The target is small ribosomal subunit protein uS5 from Pelodictyon phaeoclathratiforme.

Target sequence: MAKTSAKNIRPGELNLKEKLVHINRTAKVVKGGKRFGFNAIVVVGDKEGHVGYGLGKANEVQDAIAKGIEDGKKNVIKVPIVKGTIPHQIVAKFGSAKVMMKPATPGTGLIAGGAVRAVLEMAGIHDILTKSLGSSNPHNVVKAAIKGLQSISDAYDVGERRSKSLKEVFES

Starting minibinder sequence: QGVDVSKYPASIREVIAGTHYAEDVAKARGIKDMADREFFRIIRPFLANKQMYKDYMAWKAAQ

Backbone model:
């Protein structure tokens, strides 16, 4: 049983909100012409350090969005947020998207483009400096941002295991 | 159809309505192959204008 994160007490009470990042109309060649549908990119998060993204595809827009929300809820990560920002600088890549994210002092605000902004807002980050250095494709940008935040979470988790005390506290 | 959209945030419900509005516009204009970019060119003013949303919802209900 590959383990999902700790969702027994605290994660099961997450108040996940949804934000639609992008939707585009798709076309599929079928017998007799084209059929149209939708792809939706949705970010879910509790604005308290938990964020995920999802992709939905359906013939009707509401169904594509619903699928995106469901998909995002399955892939929620925890981001270590310190005084409203991230603990250290990262440069995250996915496909041709490249996103630099730097910690910032209180009062700086959330400096990010639309897709990255949605991820950071839903994670609950208040102060951060970001710069997109590559593709503006919304899917790649969202994936890059989530991957970058996940890499911070992974490094933080390894540090906590070596420190040992925090893990034992939260298992009670 | 099977999705209960009343549970979505207002911003998402407005996008859904705007999508149906753009589909209705395309149908009224006889456009069968409205491209993604042109499709969303119709949606953007709809999303920026709450009165368009209200008017469309009233018109839709009267159909």
């Amino acid at each position: 049983m590959a383990k999902t994160s700790a969702k027994n007490i605290r994660p099961g009470e997450l108040n996940l909100k949804e934000k639609l990042v992008h939707i585009n109309r798709t076309a599929k060649v079928v017998k007799g012409g084209k059929r149209f549908g939708f792809n939706a990119i949705v970010v879910v998060g509790d604005k308290e350090g938990h964020v995920g993204y999802g992709l939905g595809k359906a013939n009707e827009v509401q169904d594509a969005i619903a699928k995106g929300i469901e998909d995002g809820k399955k892939n929620v990560i925890k981001v270590p947020i310190v005084k409203g920002t991230i603990p250290h600088q990262i440069v995250a890549k996915f496909g041709s998207a490249k996103v630099m994210m730097k910690p910032a002092t209180p009062g700086t605000g959330l400096i990010a483009g639309g897709a990255v902004r949605a991820v950071l807002e839903m994670a609950g980050i208040h102060d951060i400096l970001t710069k997109s250095l590559g593709s503006s494709n919304p899917h790649n940008v969202v994936k890059a941002a989530i991957k970058g935040l996940q890499s911070i979470s992974d490094a933080y988790d390894v540090g906590e295991r070596r420190s040992k005390s925090l893990k034992e506290v939260f298992e009670s | 159809q099977g999705v209960d959209v009343s549970k979505y945030p207002a911003s998402i419900r407005e996008v859904i309505a705007g999508t149906h509005y753009a589909e209705d516009v395309a149908k009224a204009r006889g456009i069968k192959d409205m491209a993604d970019r042109e499709f969303f060119r119709i949606i953007r003013p709809f999303l920026a204008n709450k009165q368009m949303y209200k008017d469309y919802m009233a018109w839709k209900a009267a159909q």

All structures and changes in binding described here are computed predictions rather than measurements.

The first design changes Val3 to Leu in the binder's N-terminal loop, and predicted affinity falls. Val3 rests against target Asp63 and Ala66. The leucine variant cannot be placed reliably, so its contacts offer no explanation, and the starting design is kept.

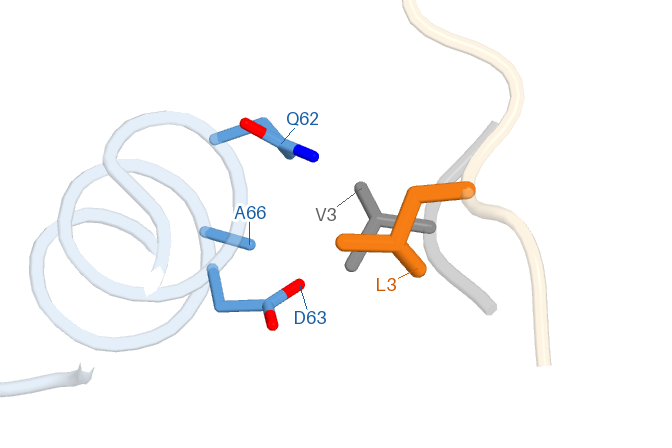
Val3 to Leu, with the old side chain in gray, the new one in orange, and target Gln62, Asp63 and Ala66 in blue. The close-ups each come from a single predicted structure, whose polar contacts are dashed; only those that persist from model to model count as bonds in the text.

Changing Thr19 to Val in the binder's first helix raises predicted affinity sharply. Both residues contact target Phe38 and Val61. Valine replaces a hydroxyl with a methyl at nearly the same size, which probably suits this nonpolar patch better. This becomes the best design so far.

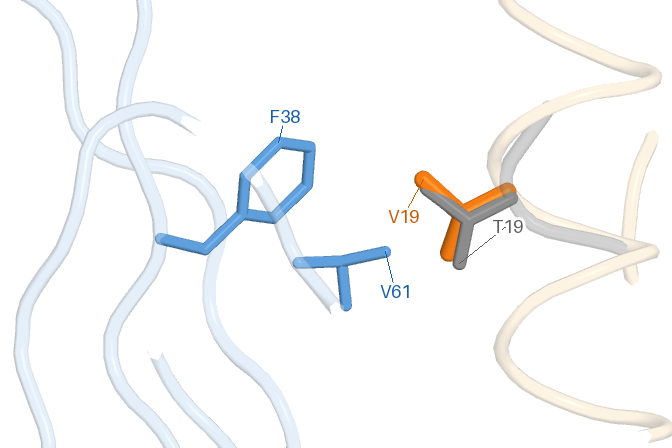
Thr19 to Val, beside target Phe38 and Val61.

Val19 to Leu, combined with Phe39 to Tyr in the second helix, scores far below the best design so far. Both original residues touch target Phe38, and the variant has no dependable pose. Larger side chains may crowd this shared patch, but neither substitution is tested alone, and both are dropped.

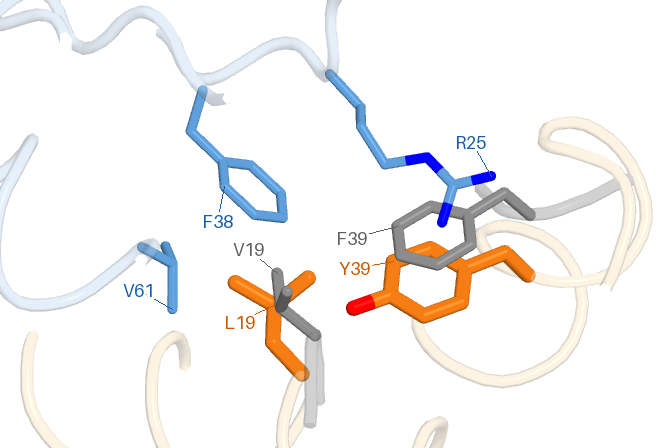
Val19 to Leu and Phe39 to Tyr, with target Arg25, Phe38 and Val61.

With Phe39 to Val alone, predicted affinity falls steeply. Phenylalanine spans target Arg25 and Phe38, whereas valine reaches only Arg25, and binder Asp36 loses its salt bridge to that arginine. The ring's reach appears important, and Phe39 stays.

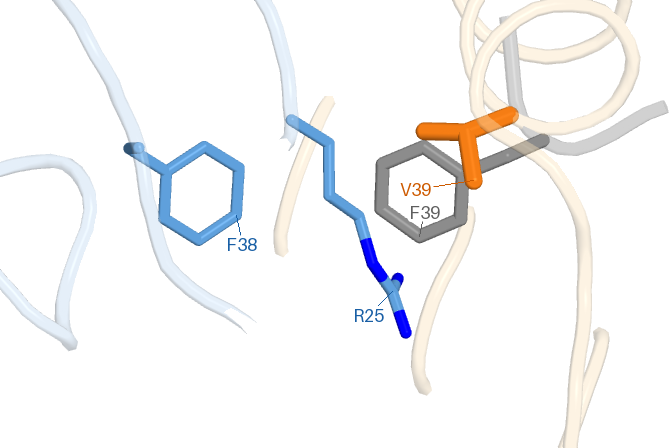
Phe39 to Val, with target Arg25 and Phe38.

Met34 to Gln, in the loop before the second helix, scores below the best design so far. Glutamine keeps the backbone hydrogen bond to target Arg25, adds further hydrogen bonding to it, and lies against Arg25 and Phe36. These added contacts do not explain the decline. Met34 is retained.

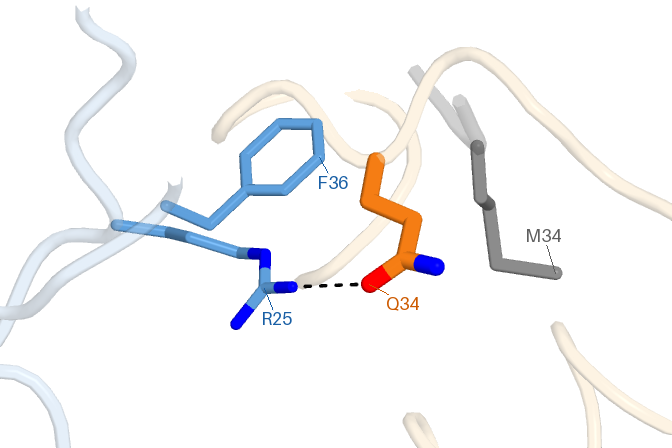
Met34 to Gln, with target Arg25 and Phe36.

The next design pairs Val3 to Leu with Lys7 to Gln, and predicted affinity rises. The pose shifts, bringing the binder's N-terminal loop alongside a target strand. Leu3 contacts target Ile23 and pairs with its backbone, while the backbones of binder Gln1 and Gly2 hydrogen-bond to target His22 and Asn24. Position 7 has no lasting contact before or after.

Strand pairing plausibly explains the gain. However, Leu3 alone lowers predicted affinity in the starting design, so its effect may depend on Gln7 or Val19. Both substitutions are carried forward.

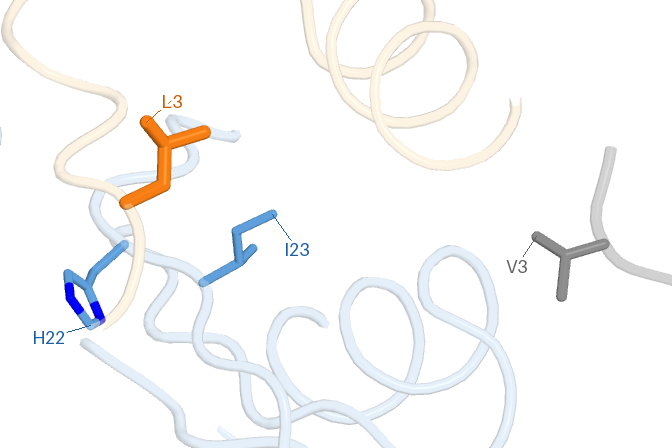
Val3 to Leu near target His22 and Ile23, with the old binder overlaid on the new pose.

Replacing Phe40 with Ser in the second helix lowers predicted affinity greatly. Phenylalanine covers target Ile23, Asn24 and Arg25, while the small, polar serine makes no stable contact. The pose shifts and binder residues 1 to 3 lose their hydrogen bonds to the strand, suggesting that the ring helps support that arrangement. Phe40 is kept.

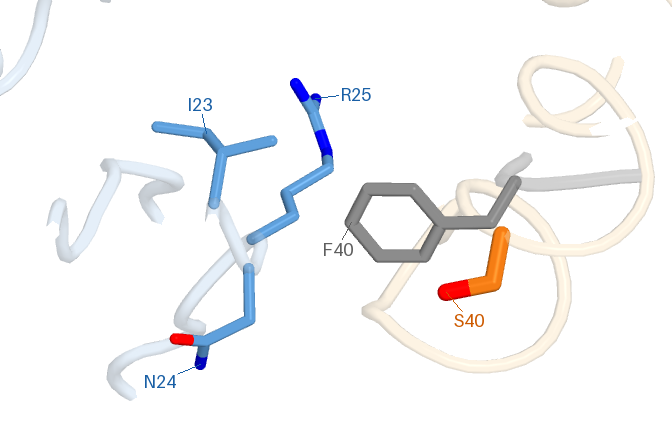
Phe40 to Ser, with target Ile23, Asn24 and Arg25.

Ala35 to Pro leaves predicted affinity essentially unchanged. Either loop residue only grazes target Arg25, and the loop seems to tolerate proline's restricted backbone. The substitution is not adopted.

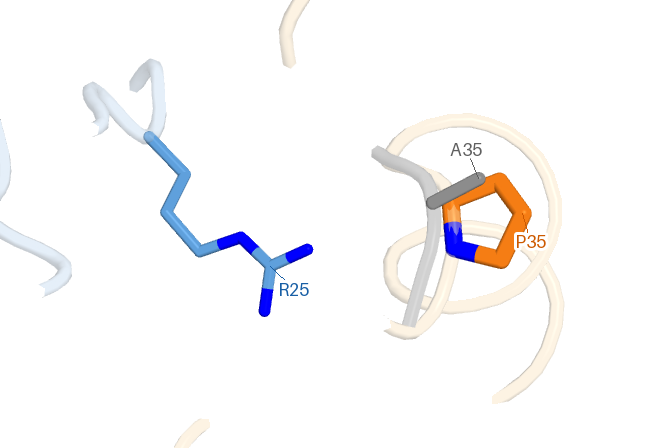
Ala35 to Pro, beside target Arg25.

In the same loop, Asp33 to Leu scores about level with the best design so far. Leucine settles against target Lys34 and Phe36, which aspartate only brushes. This gain may be offset elsewhere, as binder Gly2 loses its hydrogen bond to target Asn24 and binder Val5 its contact with target His22. Asp33 remains.

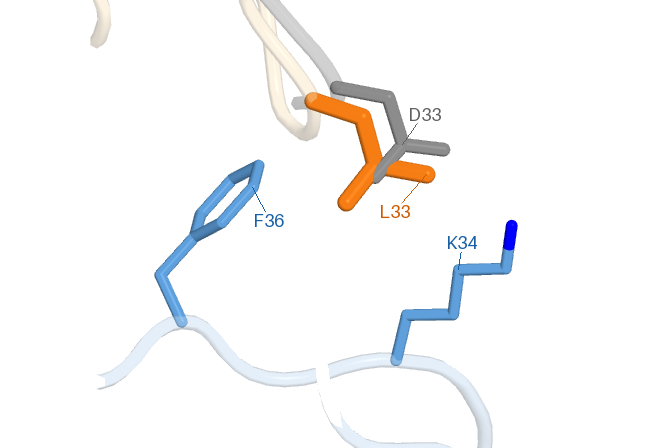
Asp33 to Leu, with target Lys34 and Phe36.

Val5 to Tyr, together with His20 to Ser in the first helix, brings a large fall in predicted affinity. Val5 lies against target Leu20, Val21 and His22 and pairs with the backbone of Val21. In the shifted pose, tyrosine contacts target Gln62 instead, and the N-terminal hydrogen bonds disappear. Ser20 also lacks the histidine's hydrogen bond to Gln62. Either substitution could be responsible, and neither is kept.

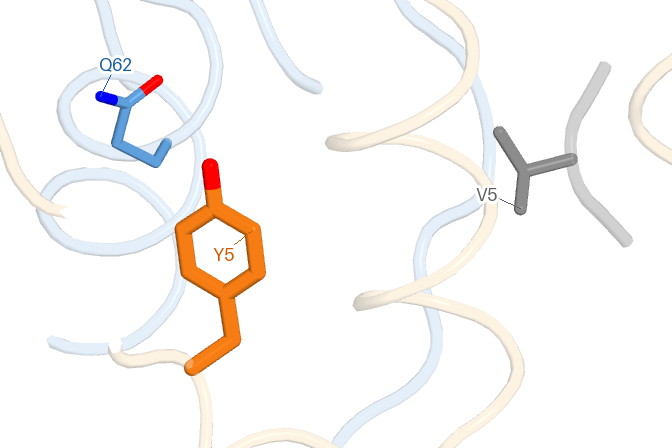
Val5 to Tyr near target Gln62, with the old binder overlaid on the new pose.

A design with Ala35 to Met and Phe40 to Trp scores far below the best design so far. Methionine reaches target Lys34. Tryptophan touches target Ile23 and hydrogen-bonds to its backbone, but gives up Asn24 and Arg25. The pose moves and the N-terminal pairing is lost. The larger ring may fit poorly, although its effect cannot be separated from that of Met35, and both are discarded.

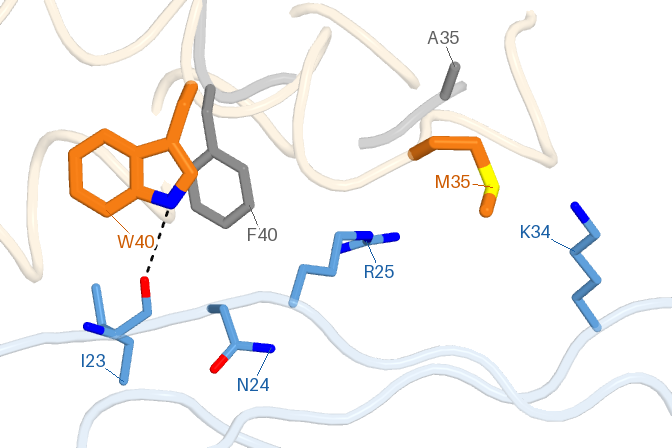
Phe40 to Trp and Ala35 to Met, with target Ile23, Asn24, Arg25 and Lys34.

When Ser6 changes to Thr and Arg37 to Lys, predicted affinity rises. In the N-terminal loop, Thr6 keeps serine's contact with target Gly114 and rests against target Val21, but loses the backbone hydrogen bond to it. Position 37, in the second helix, has no persistent target contact in either form. Threonine's extra methyl may improve packing, though the pair leaves the cause unresolved. This becomes the best design so far.

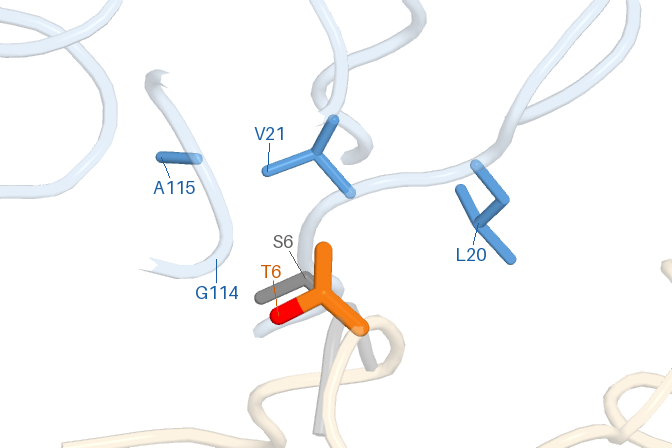
Ser6 to Thr, with target Leu20, Val21, Gly114 and Ala115.

Asp36 to Asn in the second helix, with Asp55 to Glu in the third, makes no appreciable difference to predicted affinity. Asparagine trades the salt bridge with target Arg25 for hydrogen bonds to that residue, including its backbone, which may compensate. Neither residue at position 55 engages the target consistently. Both aspartates stay.

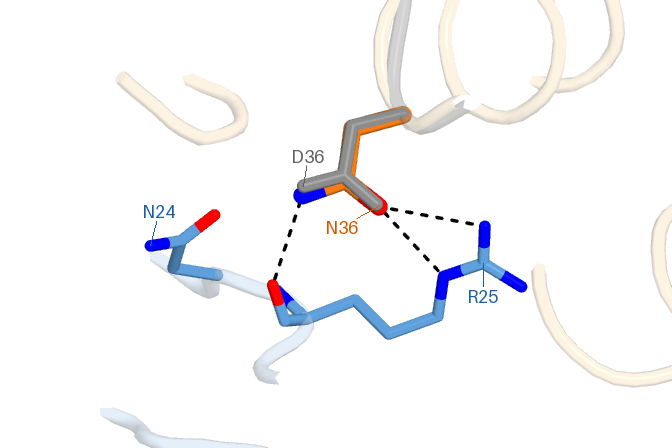
Asp36 to Asn, with target Asn24 and Arg25.

Combining Met34 to Tyr with Phe40 to Ile lowers predicted affinity sharply. Tyrosine leans on target Arg25 without the earlier backbone hydrogen bond, and isoleucine holds none of phenylalanine's contacts. The binder also loses the Asp36 salt bridge and the His20 hydrogen bond to target Gln62. Hydrophobicity alone may be insufficient at position 40, though Tyr34 could contribute. Neither is retained.

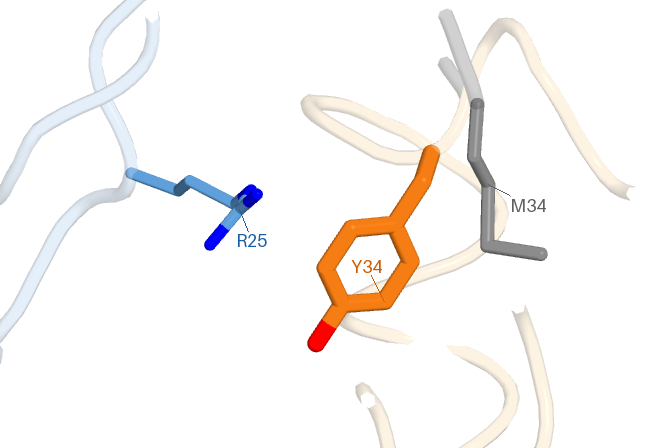
Met34 to Tyr, beside target Arg25.

Val5 to Asn, with Val15 to Tyr in the first helix, scores far below the best design so far. Asparagine preserves the pairing with target Val21 and hydrogen-bonds to the backbone of target Leu20, but no longer touches His22. Tyrosine extends from Leu20 to target Ile23, while binder Leu3 loses Ile23 and binder Ile12 loses Leu20. The bulky ring may displace its neighbors, or a polar residue may suit position 5 poorly. Both valines remain.

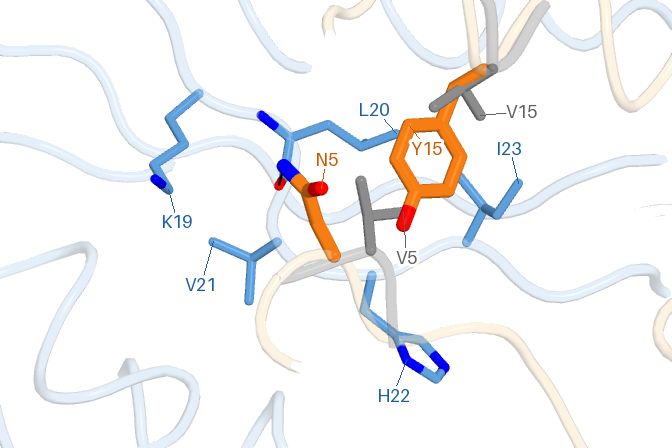
Val5 to Asn and Val15 to Tyr, with target Lys19 through Ile23.

With Asp4 to Val and Ile16 to Pro, predicted affinity falls steeply. Asp4, in the N-terminal loop, only skims target Val21 and His22, whereas Ile16 sits against target Val61, Gln62 and Ile65. No reliable pose emerges for the variant. Proline may distort the first helix and remove this packing, but its effect is not isolated. Both substitutions are dropped.

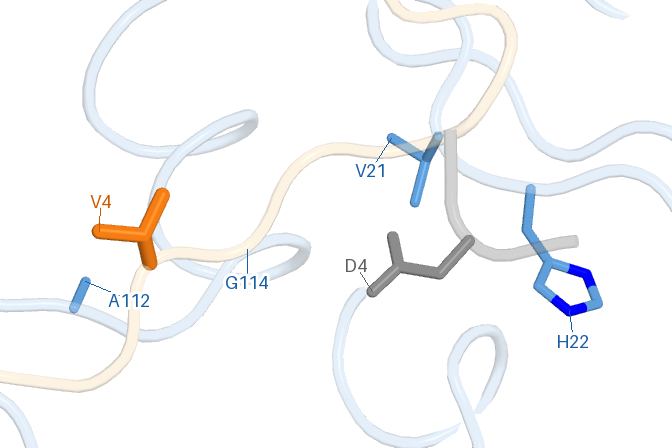
Asp4 to Val near target Val21, His22, Ala112 and Gly114, with the variant overlaid on the earlier pose.

The best design overall carries Val3 to Leu, Ser6 to Thr, Lys7 to Gln, Thr19 to Val and Arg37 to Lys, and its predicted affinity is far above that of the starting design.

Final sequence: QGLDVTQYPASIREVIAGVHYAEDVAKARGIKDMADKEFFRIIRPFLANKQMYKDYMAWKAAQ

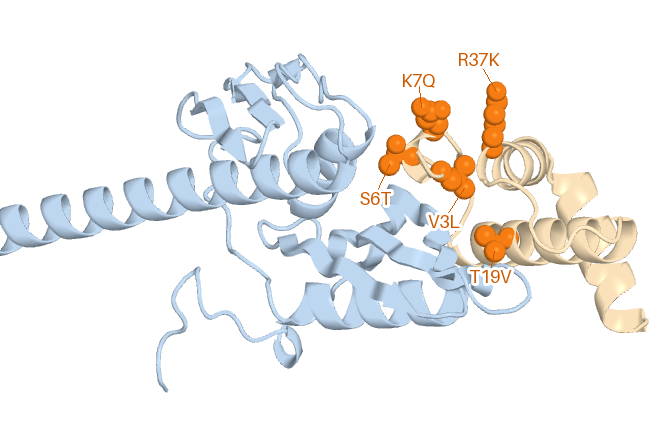
The final complex, with the target in pale blue, the binder in pale orange and the substituted side chains as orange spheres.

The predictions favor a nonpolar face on the binder's first helix, where Ile12, Val15, Ile16 and Val19 cover target Leu20, Phe38, Val61 and Ile65. Valine in place of threonine at position 19 is the clearest single gain. They also favor phenylalanine at binder positions 39 and 40, together covering target Ile23 to Arg25 and Phe38, and an N-terminal loop paired with the target strand, with Leu3, Val5 and Thr6 supplying the packing. Among polar contacts, binder His20 meets target Gln62, and either Asp or Asn at position 36 appears to suit target Arg25.

Small residues at positions 39 and 40 are disfavored. On the less certain evidence of paired substitutions, so are larger residues at 15, 19, 39 and 40, tyrosine or asparagine at 5, and proline at 16. Extra contacts from binder positions 33 to 35 bring no predicted gain in the designs tried.